The target was a bacterial CheW-like domain-containing protein.

Target sequence: MKMLFNKIYLLLKFDDRYLLLPQSDIELVETTSAFSRYELEEVMTFNLNKDLLIQPNSKKSNYIVLFKVELIALLCEEVENIKCEEIDVQELSSVMKLSKSPVTHLAIYKDQIACVSNSKALVKYLLEL

Starting minibinder: KSFLEQLLEKFKMKAEKAIEEKKNGKISDKEFEEEREEFKSAYQQLIKLIKGKNSSKIKLLKALIKMLAKIMDELDSLSSSSSSSSSSSS

Computed backbone of the complex, before any changes:
């Protein structure tokens, strides 16, 4: 049964960096123009730079990715689905874990480092809990 | 400080602590080898991530990994089980 467990990552692009999230954590993915028509005024939106730091301005945000667990969303340039079999994801060892970082694993995508997180870790990070 | 810089600084700080504890006899050979194996695994993971890549997007990571290589050499020098310097006598 576990071998039939298909995990899909949602890959978000921010500047020169990729962020992977479990698709199961995501409520919806929309273009920023389409999302504005939803009139969801209580959604907290965050824009991240290449180092996963919060920044107020986004010049290339084409997509919004809304989490299931909170009314929190990320803005990003590009979004795509990646099956877990198509990417090698390696858990961060204890010697590399940062206490306040939302990153849980590392991967390589298109010859670049991709960070891997999840909605629970990101919510804690974004809300400074 | 970038995320990668913070991550590798954490690696460096923990490795330096393990080296100090080994030199001061505060940890056993077994405890040191367990920690060293963890550092080696993490270091090899970082090397694997950059292997064969020449992208400007990973240049900082390559530079930081080169700095860690010196620390990995020191960790290895304190380990009797992984030493390769047997030909250094006389």
């Amino acid at each position: 049964m576990k071998m039939l467990f298909n995990k899909i990552y949602l890959l978000l692009k921010f500047d020169d960096r990729y962020l992977l999230l479990p698709q199961s954590d995501i409520e919806l993915v929309e273009t920023t123009s389409a999302f504005s028509r939803y009139e969801l005024e209580e959604v907290m939106t965050f824009n991240l730079n290449k180092d996963l730091l919060i920044q107020p301005n986004s010049k290339k945000s084409n997509y919004i990715v809304l989490f299931k667990v909170e009314l929190i969303a990320l803005l990003c340039e590009e979004v795509e689905n990646i099956k877990c079999e198509e990417i090698d994801v390696q858990e961060l060892s204890s010697v590399m874990k940062l206490s306040k970082s939302p990153v849980t694993h590392l991967a390589i995508y298109k010859d670049q480092i991709a960070c891997v997180s999840n909605s629970k870790a990101l919510v804690k990070y974004l809300l400074e809990l | 400080k970038s995320f990668l810089e913070q991550l590798l600084e954490k690696f460096k700080m923990k490795a330096e602590k393990a080296i100090e504890e080994k030199k001061n006899g505060k940890i056993s050979d077994k405890e040191f080898e367990e920690e060293r194996e963890e550092f080696k695994s993490a270091y090899q993971q970082l090397i694997k991530l950059i292997k064969g890549k020449n992208s400007s997007k990973i240049k900082l990571l390559k530079a930081l990994i080169k700095m860690l290589a010196k620390i990995m050499d020191e960790l290895d020098s304190l380990s009797s089980s992984s030493s390769s310097s047997s030909s250094s006598s006389s």

All structures here were computed, as was every verdict on whether a change strengthened, weakened or maintained binding; nothing was measured.

## Variant 1: F39W, A42G, K53R

Together, F39W, A42G and K53R ranked lower than the starting design. In the binder's second helix, Phe39 had rested against target Val95, while Ala42 only grazed Ser93, Val95 and Met96. Binder Lys53, in the following loop, had touched target Ile108 and Asp111. The variant could not be placed reliably on the target, so its new contacts were unknown. Glycine tends to loosen a helix and tryptophan needs extra room, but neither could be singled out.

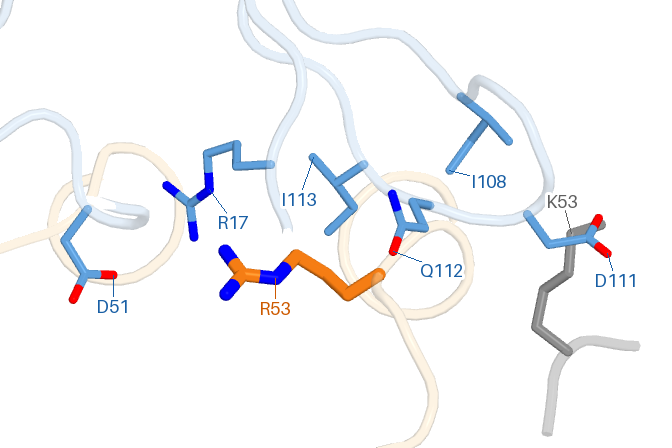
K53R in the variant laid onto the earlier pose, near target Ile108 and Asp111, with the old side chain gray, the new one orange and target residues blue. In every panel, a dashed line is a polar contact in that particular model; the text counts only contacts that most of the models share.

## Variant 2: L4R

L4R underperformed in silico. Leu4, in the binder's first helix, had made a hydrophobic contact with Ile113 on a target strand. No dependable binding geometry emerged with arginine, whose charged tip was probably a poor partner for that nonpolar side chain.

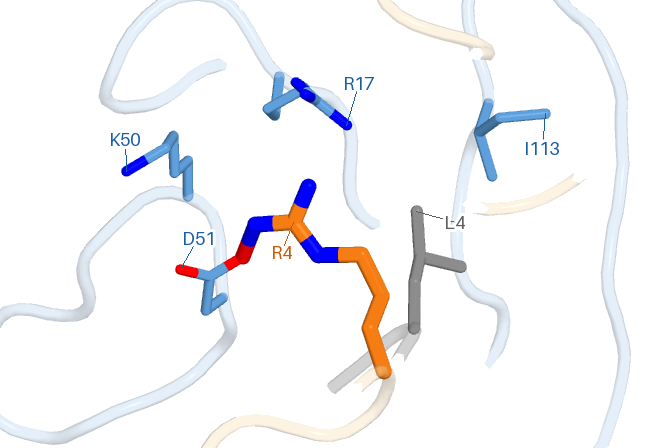
L4R with target Arg17, Lys50, Asp51 and Ile113.

## Variant 3: L7I, L46M, L49E

With L7I, L46M and L49E, the design came out behind in the prediction. The original leucines had all covered hydrophobic target surface: Leu7 in the first helix met Leu92 and Met96, and in the second helix Leu46 met Met96 while Leu49 lay across Leu106, Ala107 and Ile108. Putting a charge on that last patch looked the most disruptive, but the substitutions came together and the resulting pose was uncertain.

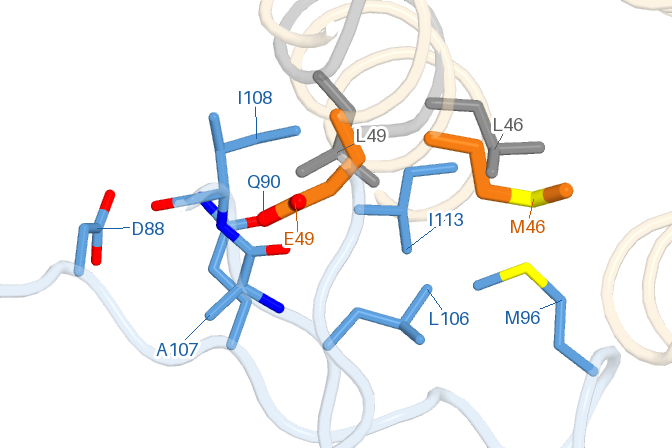
L49E and L46M laid onto the earlier pose, near target Met96, Leu106, Ala107 and Ile108.

## Variant 4: L49I

L49I alone was expected to give a weaker binder, and its placement was unresolved. Isoleucine is as large and as hydrophobic as leucine, but branches closer to the backbone. This suggested that the target strand from Leu106 to Ile108 was sensitive to shape as well as to polarity.

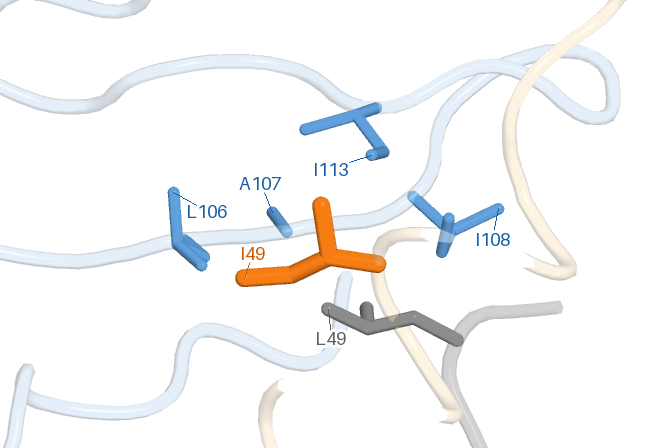
L49I laid onto the earlier pose, beside target Leu106, Ala107, Ile108 and Ile113.

## Variant 5: F39T

The modelled interface deteriorated with F39T. The binder's phenylalanine had supplied a broad nonpolar face to Val95 in a target loop. Threonine is shorter, partly polar and less comfortable in a helix, any of which might have mattered; the model was too uncertain to tell.

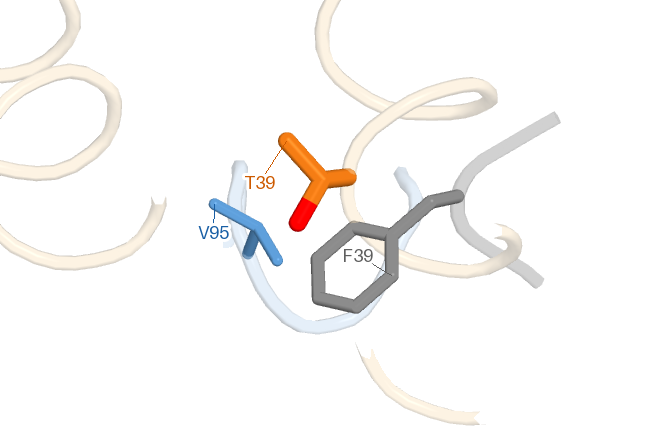
F39T with target Val95.

## Variant 6: L7F, L46Q, S55P

The combination of L7F, L46Q and S55P ranked below the starting design. It enlarged the binder side chain facing target Leu92 and Met96, made another partner of Met96 polar, and stiffened the binder loop where Ser55 had just brushed target Asp111. With no trustworthy complex to inspect, the loss could not be apportioned.

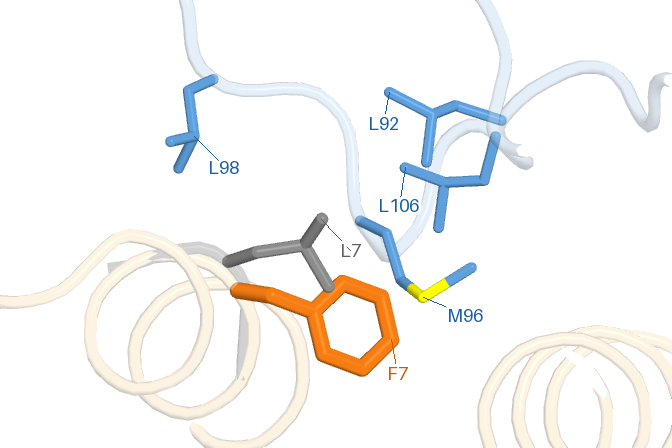
L7F laid onto the earlier pose, among target Leu92, Met96, Leu98 and Leu106.

## Variant 7: S2A, L4R, L49I

S2A, L4R and L49I together underperformed in silico and left the pose in doubt. Ser2, near the binder's N-terminus, had touched target Asp51. Since L4R and L49I had each lowered the ranking alone, all that could be said of removing the serine hydroxyl was that it did not rescue them.

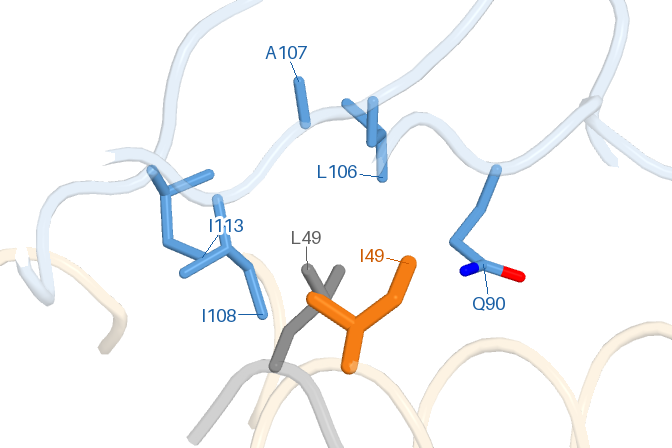
L49I with target Gln90, Leu106, Ala107, Ile108 and Ile113.

## Variant 8: L49S

A weaker binder was predicted for L49S, again without a convincing placement. Serine is small and polar, so it presumably could not cover target Leu106, Ala107 and Ile108 as leucine had. Taken with L49I, this pointed to a need for both nonpolar bulk and the proper shape.

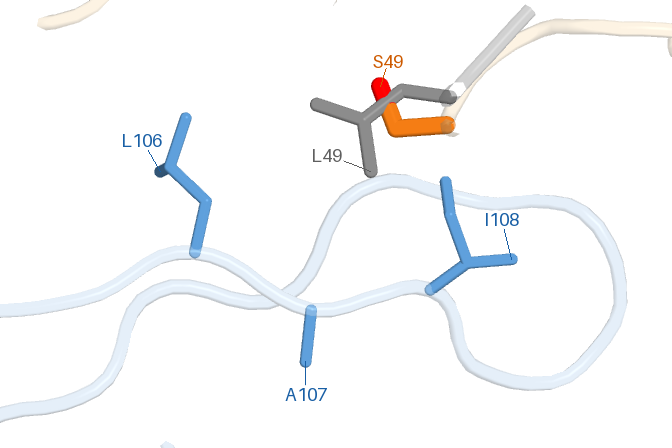
L49S laid onto the earlier pose, facing target Leu106, Ala107 and Ile108.

## Variant 9: L7D

L7D came out behind in the prediction. Binder Leu7 had nestled against target Leu92 and Met96, where an aspartate would have to give up water with no compensating charge from either residue. That was a plausible cause, although the variant's own contacts could not be established.

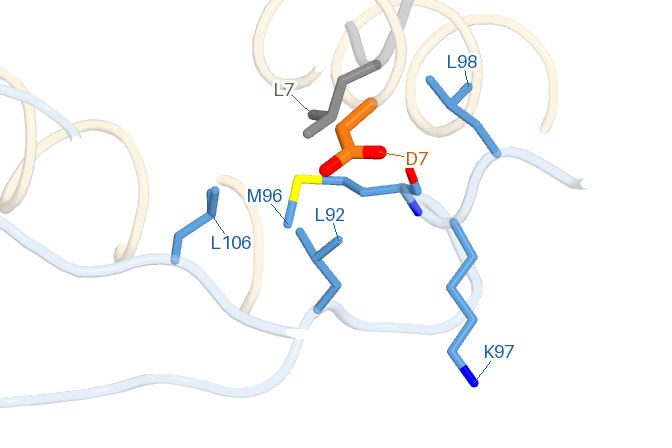
L7D laid onto the earlier pose, near target Leu92, Met96, Leu98 and Leu106.

## Variant 10: K57Y

K57Y ranked about level with the starting design, which remained the best design so far. Lys57, early in the binder's third helix, had lain against target Gln112 and hydrogen-bonded to it. The tyrosine's position was unreliable, so it was unclear whether it replaced that interaction, but the lysine did not seem essential.

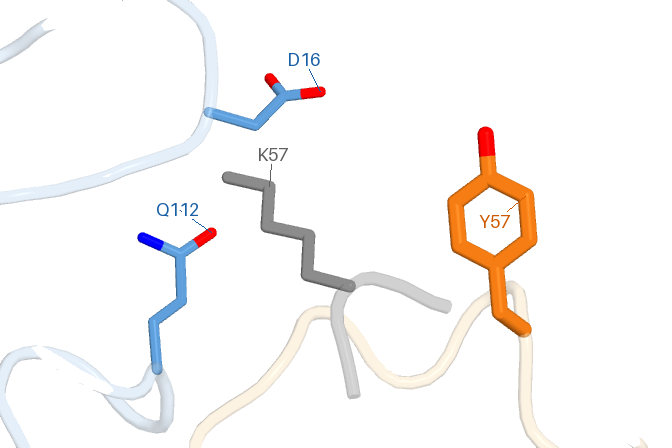
K57Y laid onto the earlier pose, with target Asp16 and Gln112.

## Variant 11: E38R, A42I, K57E

The modelled interface deteriorated when E38R, A42I and K57E were combined. Binder Glu38, in the second helix, had hydrogen-bonded to target Ser94, and Lys57 to Gln112; both charges were now reversed. Isoleucine also added bulk where Ala42 had sat close to the target's Ser93–Met96 loop. No clear pose remained to show which substitution mattered.

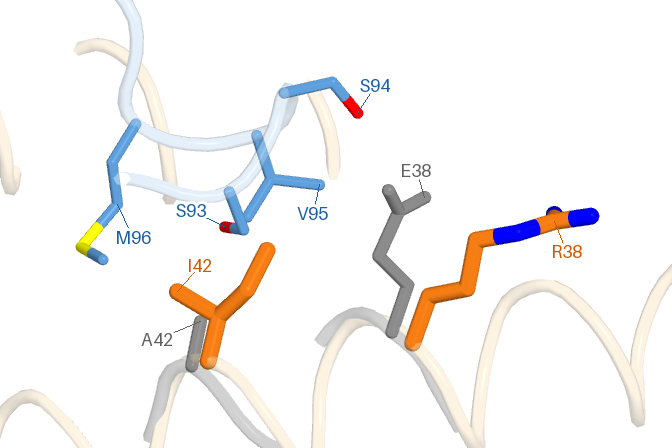
A42I and E38R laid onto the earlier pose, along target Ser93, Ser94, Val95 and Met96.

## Variant 12: L46R, K48F, I58Y

L46R, K48F and I58Y jointly ranked lower, with an ill-defined complex. Binder Leu46 had been a hydrophobic partner for target Met96, a role poorly suited to arginine. The aromatics went to the fringe, where binder Lys48 had skimmed target Asp88 and Gln90, and Ile58 had skimmed Asp111 and Gln112. Their separate effects could not be read from this variant.

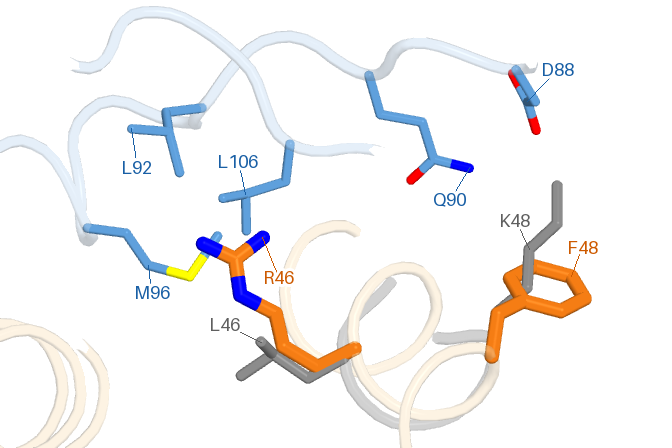
L46R and K48F laid onto the earlier pose, near target Asp88, Gln90, Leu92 and Met96.

## Variant 13: K48F

On its own, K48F also underperformed in silico and could not be positioned with confidence. Although this second-helix lysine had made only marginal contact, its target neighbours Asp88 and Gln90 were polar. Phenylalanine had little to offer them and may have forfeited a loose attraction to the aspartate.

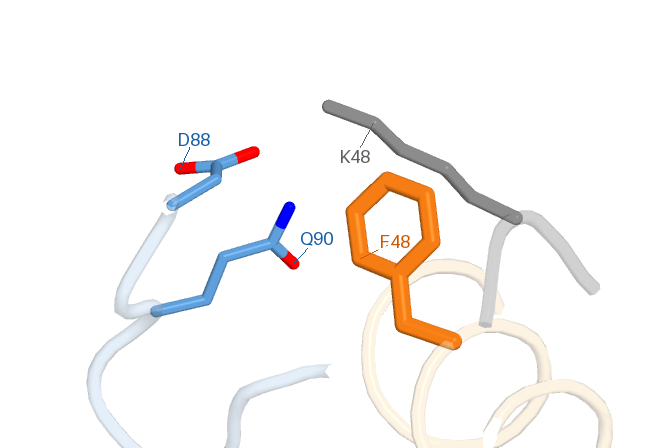
K48F laid onto the earlier pose, next to target Asp88 and Gln90.

## Variant 14: S55T

S55T came out far ahead in the prediction and became the best design so far. In the loop between the binder's second and third helices, Ser55 had hardly reached target Asp111, whereas Thr55 settled against Ile108. Threonine keeps the hydroxyl and adds a methyl group, which plausibly suited this meeting of polar and hydrophobic surface.

Contacts also changed well away from the loop. Binder Phe3 left target Cys115 and picked up Leu92, Ser101 and Leu106, while the hydrogen bonds from binder Phe11 to target Val95 and from Glu38 to Ser94 disappeared. The large gain may therefore have reflected how the whole binder sat, beyond the one methyl group.

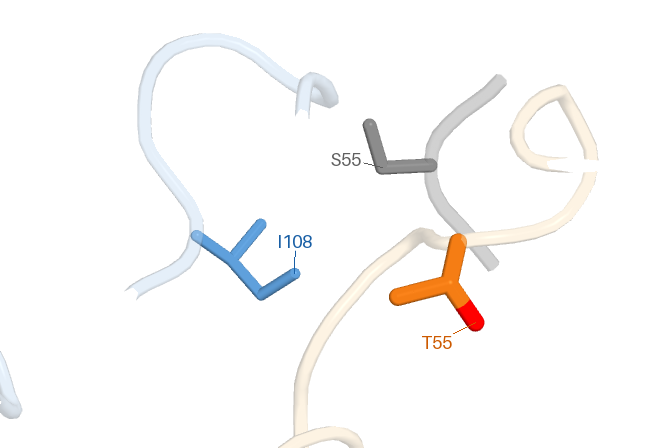
S55T with target Ile108, the old binder laid onto the new pose.

## Variant 15: K53R

Added to the S55T design, K53R ranked far lower. Arginine touched target Ile108 just as lysine had, and binder Leu61 gained contact with Ile113. However, binder Asn54 lost target Asp111, Gln45 lost its hydrogen bond to Ser93, and the Lys48 backbone lost one to Gln90. The broader guanidinium group may have unsettled its surroundings, though the contacts at position 53 itself did not explain so large a drop.

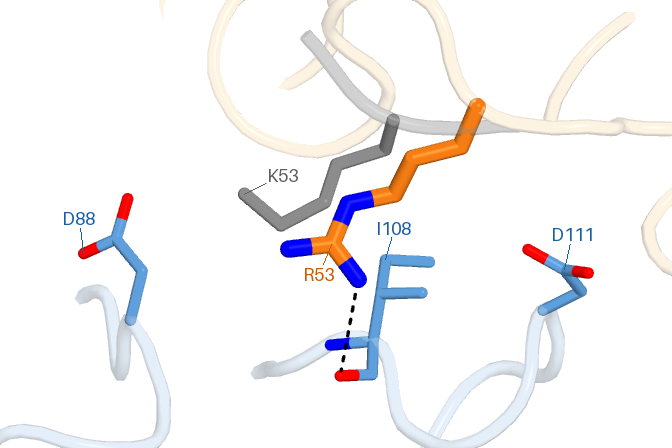
K53R with target Asp88, Ile108 and Asp111.

## Variant 16: K14N, F39L, K57E

With K14N, F39L and K57E added to the S55T design, the modelled interface improved, making this the best design so far. In the binder's first helix, Asn14 kept the lysine's contact with target Val95 and added a hydrogen bond to its backbone, a job well suited to a short amide. Leu39 also met Val95, which Phe39 had no longer held steadily in the S55T design. Where Lys57 had lacked a lasting partner, Glu57 formed a salt bridge with target Arg17 and leaned on Ile113.

Binder Phe3 meanwhile traded target Leu92, Ser101 and Leu106 for Cys115 and Asp51, hydrogen-bonding to the latter through its own backbone. The credit belonged to the set, especially as K57E had also been part of the lower-ranked variant 11.

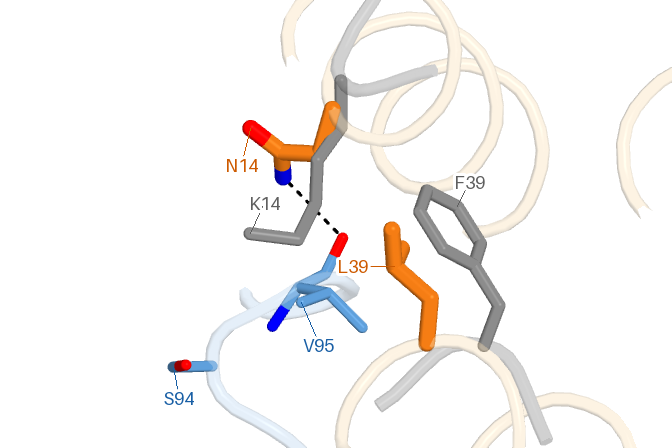
K14N and F39L by target Ser94 and Val95, the old binder laid onto the new pose.

## Variant 17: S56P

S56P outperformed the best design so far in silico and took its place, carrying the earlier gains forward. Neither serine nor proline made lasting contact with the target, so contacts did not explain the result. Position 56 lay at the start of the binder's third helix, where proline is often well accommodated, and it may have steadied neighbouring Thr55 and Glu57.

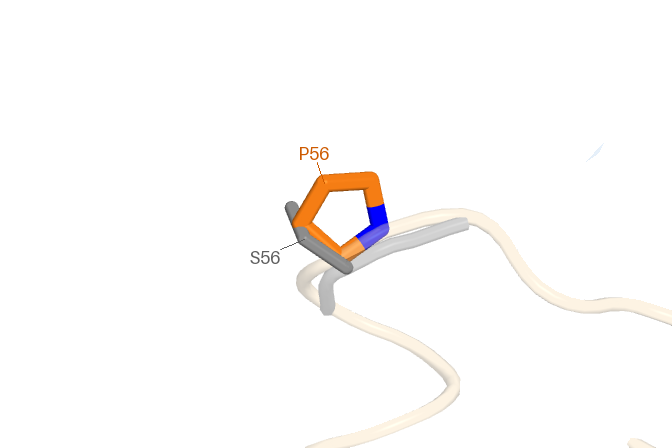
S56P, with no target residue close enough to be drawn.

## Variant 18: K10Y, L46M, L49Y

K10Y, L46M and L49Y were expected to make a much weaker binder than the S56P design. Tyr10, in the binder's first helix, kept the lysine's contacts with target Met96 and Leu98 and added Val95 and Lys97. Met46 touched Met96, as leucine had. Tyr49 retained Leu106 and Ile108, reached Gln90 and Ala107, and hydrogen-bonded to the Leu106 backbone. Binder Ala42 also gained Met96.

Against this, binder Phe3 and Gln6 both lost target Leu98, and the backbone hydrogen bond between Phe11 and target Val95, present again in the S56P design, was gone. The larger side chains may have gained local contacts at the expense of the first helix's fit, though no single substitution could be blamed.

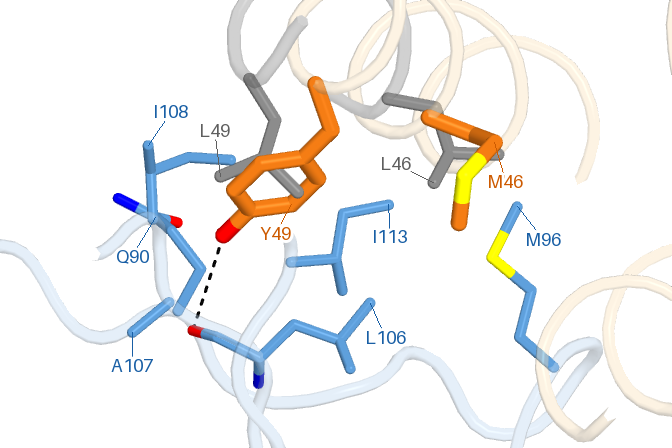
L49Y and L46M with target Gln90, Met96, Leu106, Ala107 and Ile108.

## Variant 19: L61E

L61E fell far behind the S56P design in the prediction. Leu61, in the binder's third helix, had pressed against target Ile113; glutamate found no stable partner, and the binder shifted. Binder Leu4 lost Ile113 too, Leu7 moved from target Leu92 to Met96, and the Phe3 backbone lost its hydrogen bond to Asp51. New links from binder Ser2 to Asp51 and from the Glu38 backbone to Ser93 did not compensate. Leu61 seemed to help anchor a hydrophobic cluster around Ile113.

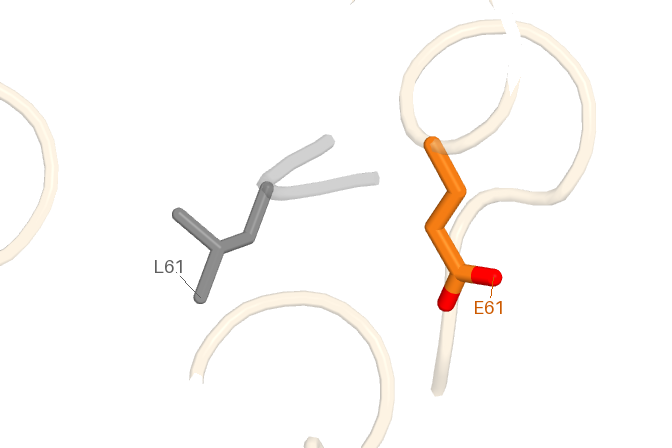
L61E, the old binder laid onto the new pose, with no target residue close enough to be drawn.

## The final design and what the predictions favored

The overall best was variant 17, carrying K14N, F39L, S55T, S56P and K57E. It ranked far higher than the start, and its interface was modelled with confidence.

Final sequence: KSFLEQLLEKFKMNAEKAIEEKKNGKISDKEFEEEREELKSAYQQLIKLIKGKNTPEIKLLKALIKMLAKIMDELDSLSSSSSSSSSSSS

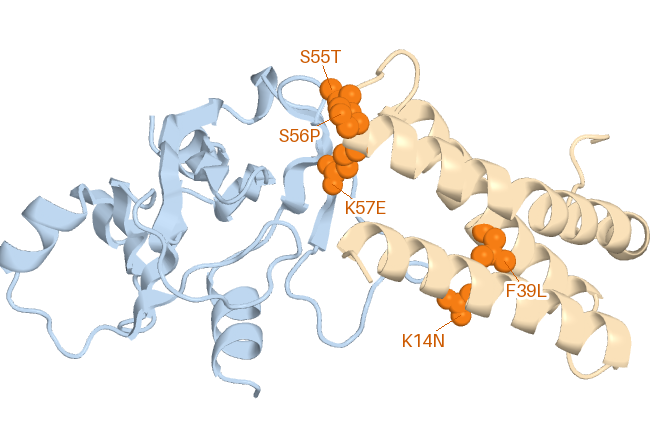
The whole final complex, with the target pale blue, the binder pale orange and the side chains that differ from the start as orange spheres.

The predictions favored hydrophobic coverage of two target regions. Along the Leu92–Leu98 loop, binder Leu7 met Leu92 and Leu98, Phe11 and Leu46 met Met96, and Leu39 met Val95, while Phe3 bridged Leu98, Val103 and Cys115. On the target's strands, binder Leu49 covered Leu106 and Ile108, and Leu4, Ile58 and Leu61 gathered around Ile113. Leucine was preferred to every alternative tried at positions 4, 7, 46, 49 and 61, although position 46 was never changed alone.

Around that core, the favored design placed polar groups where they had partners. Binder Asn14 and the Phe11 backbone hydrogen-bonded to the backbone of target Val95, Glu38 to Ser93 and Ser94, and acidic Glu57 paired with Arg17. Thr55, the substitution behind the largest gain, ended up against target Asp111 and Gln112, hydrogen-bonded to the Asp111 backbone, with Pro56 starting the next helix.

The predictions argued against charges at binder positions 4, 7 and 61, a smaller or differently branched side chain at 49, threonine at 39, phenylalanine at 48 and arginine in place of Lys53. They favored small, well-fitting changes at the rim over added bulk whose new contacts came at the cost of existing ones.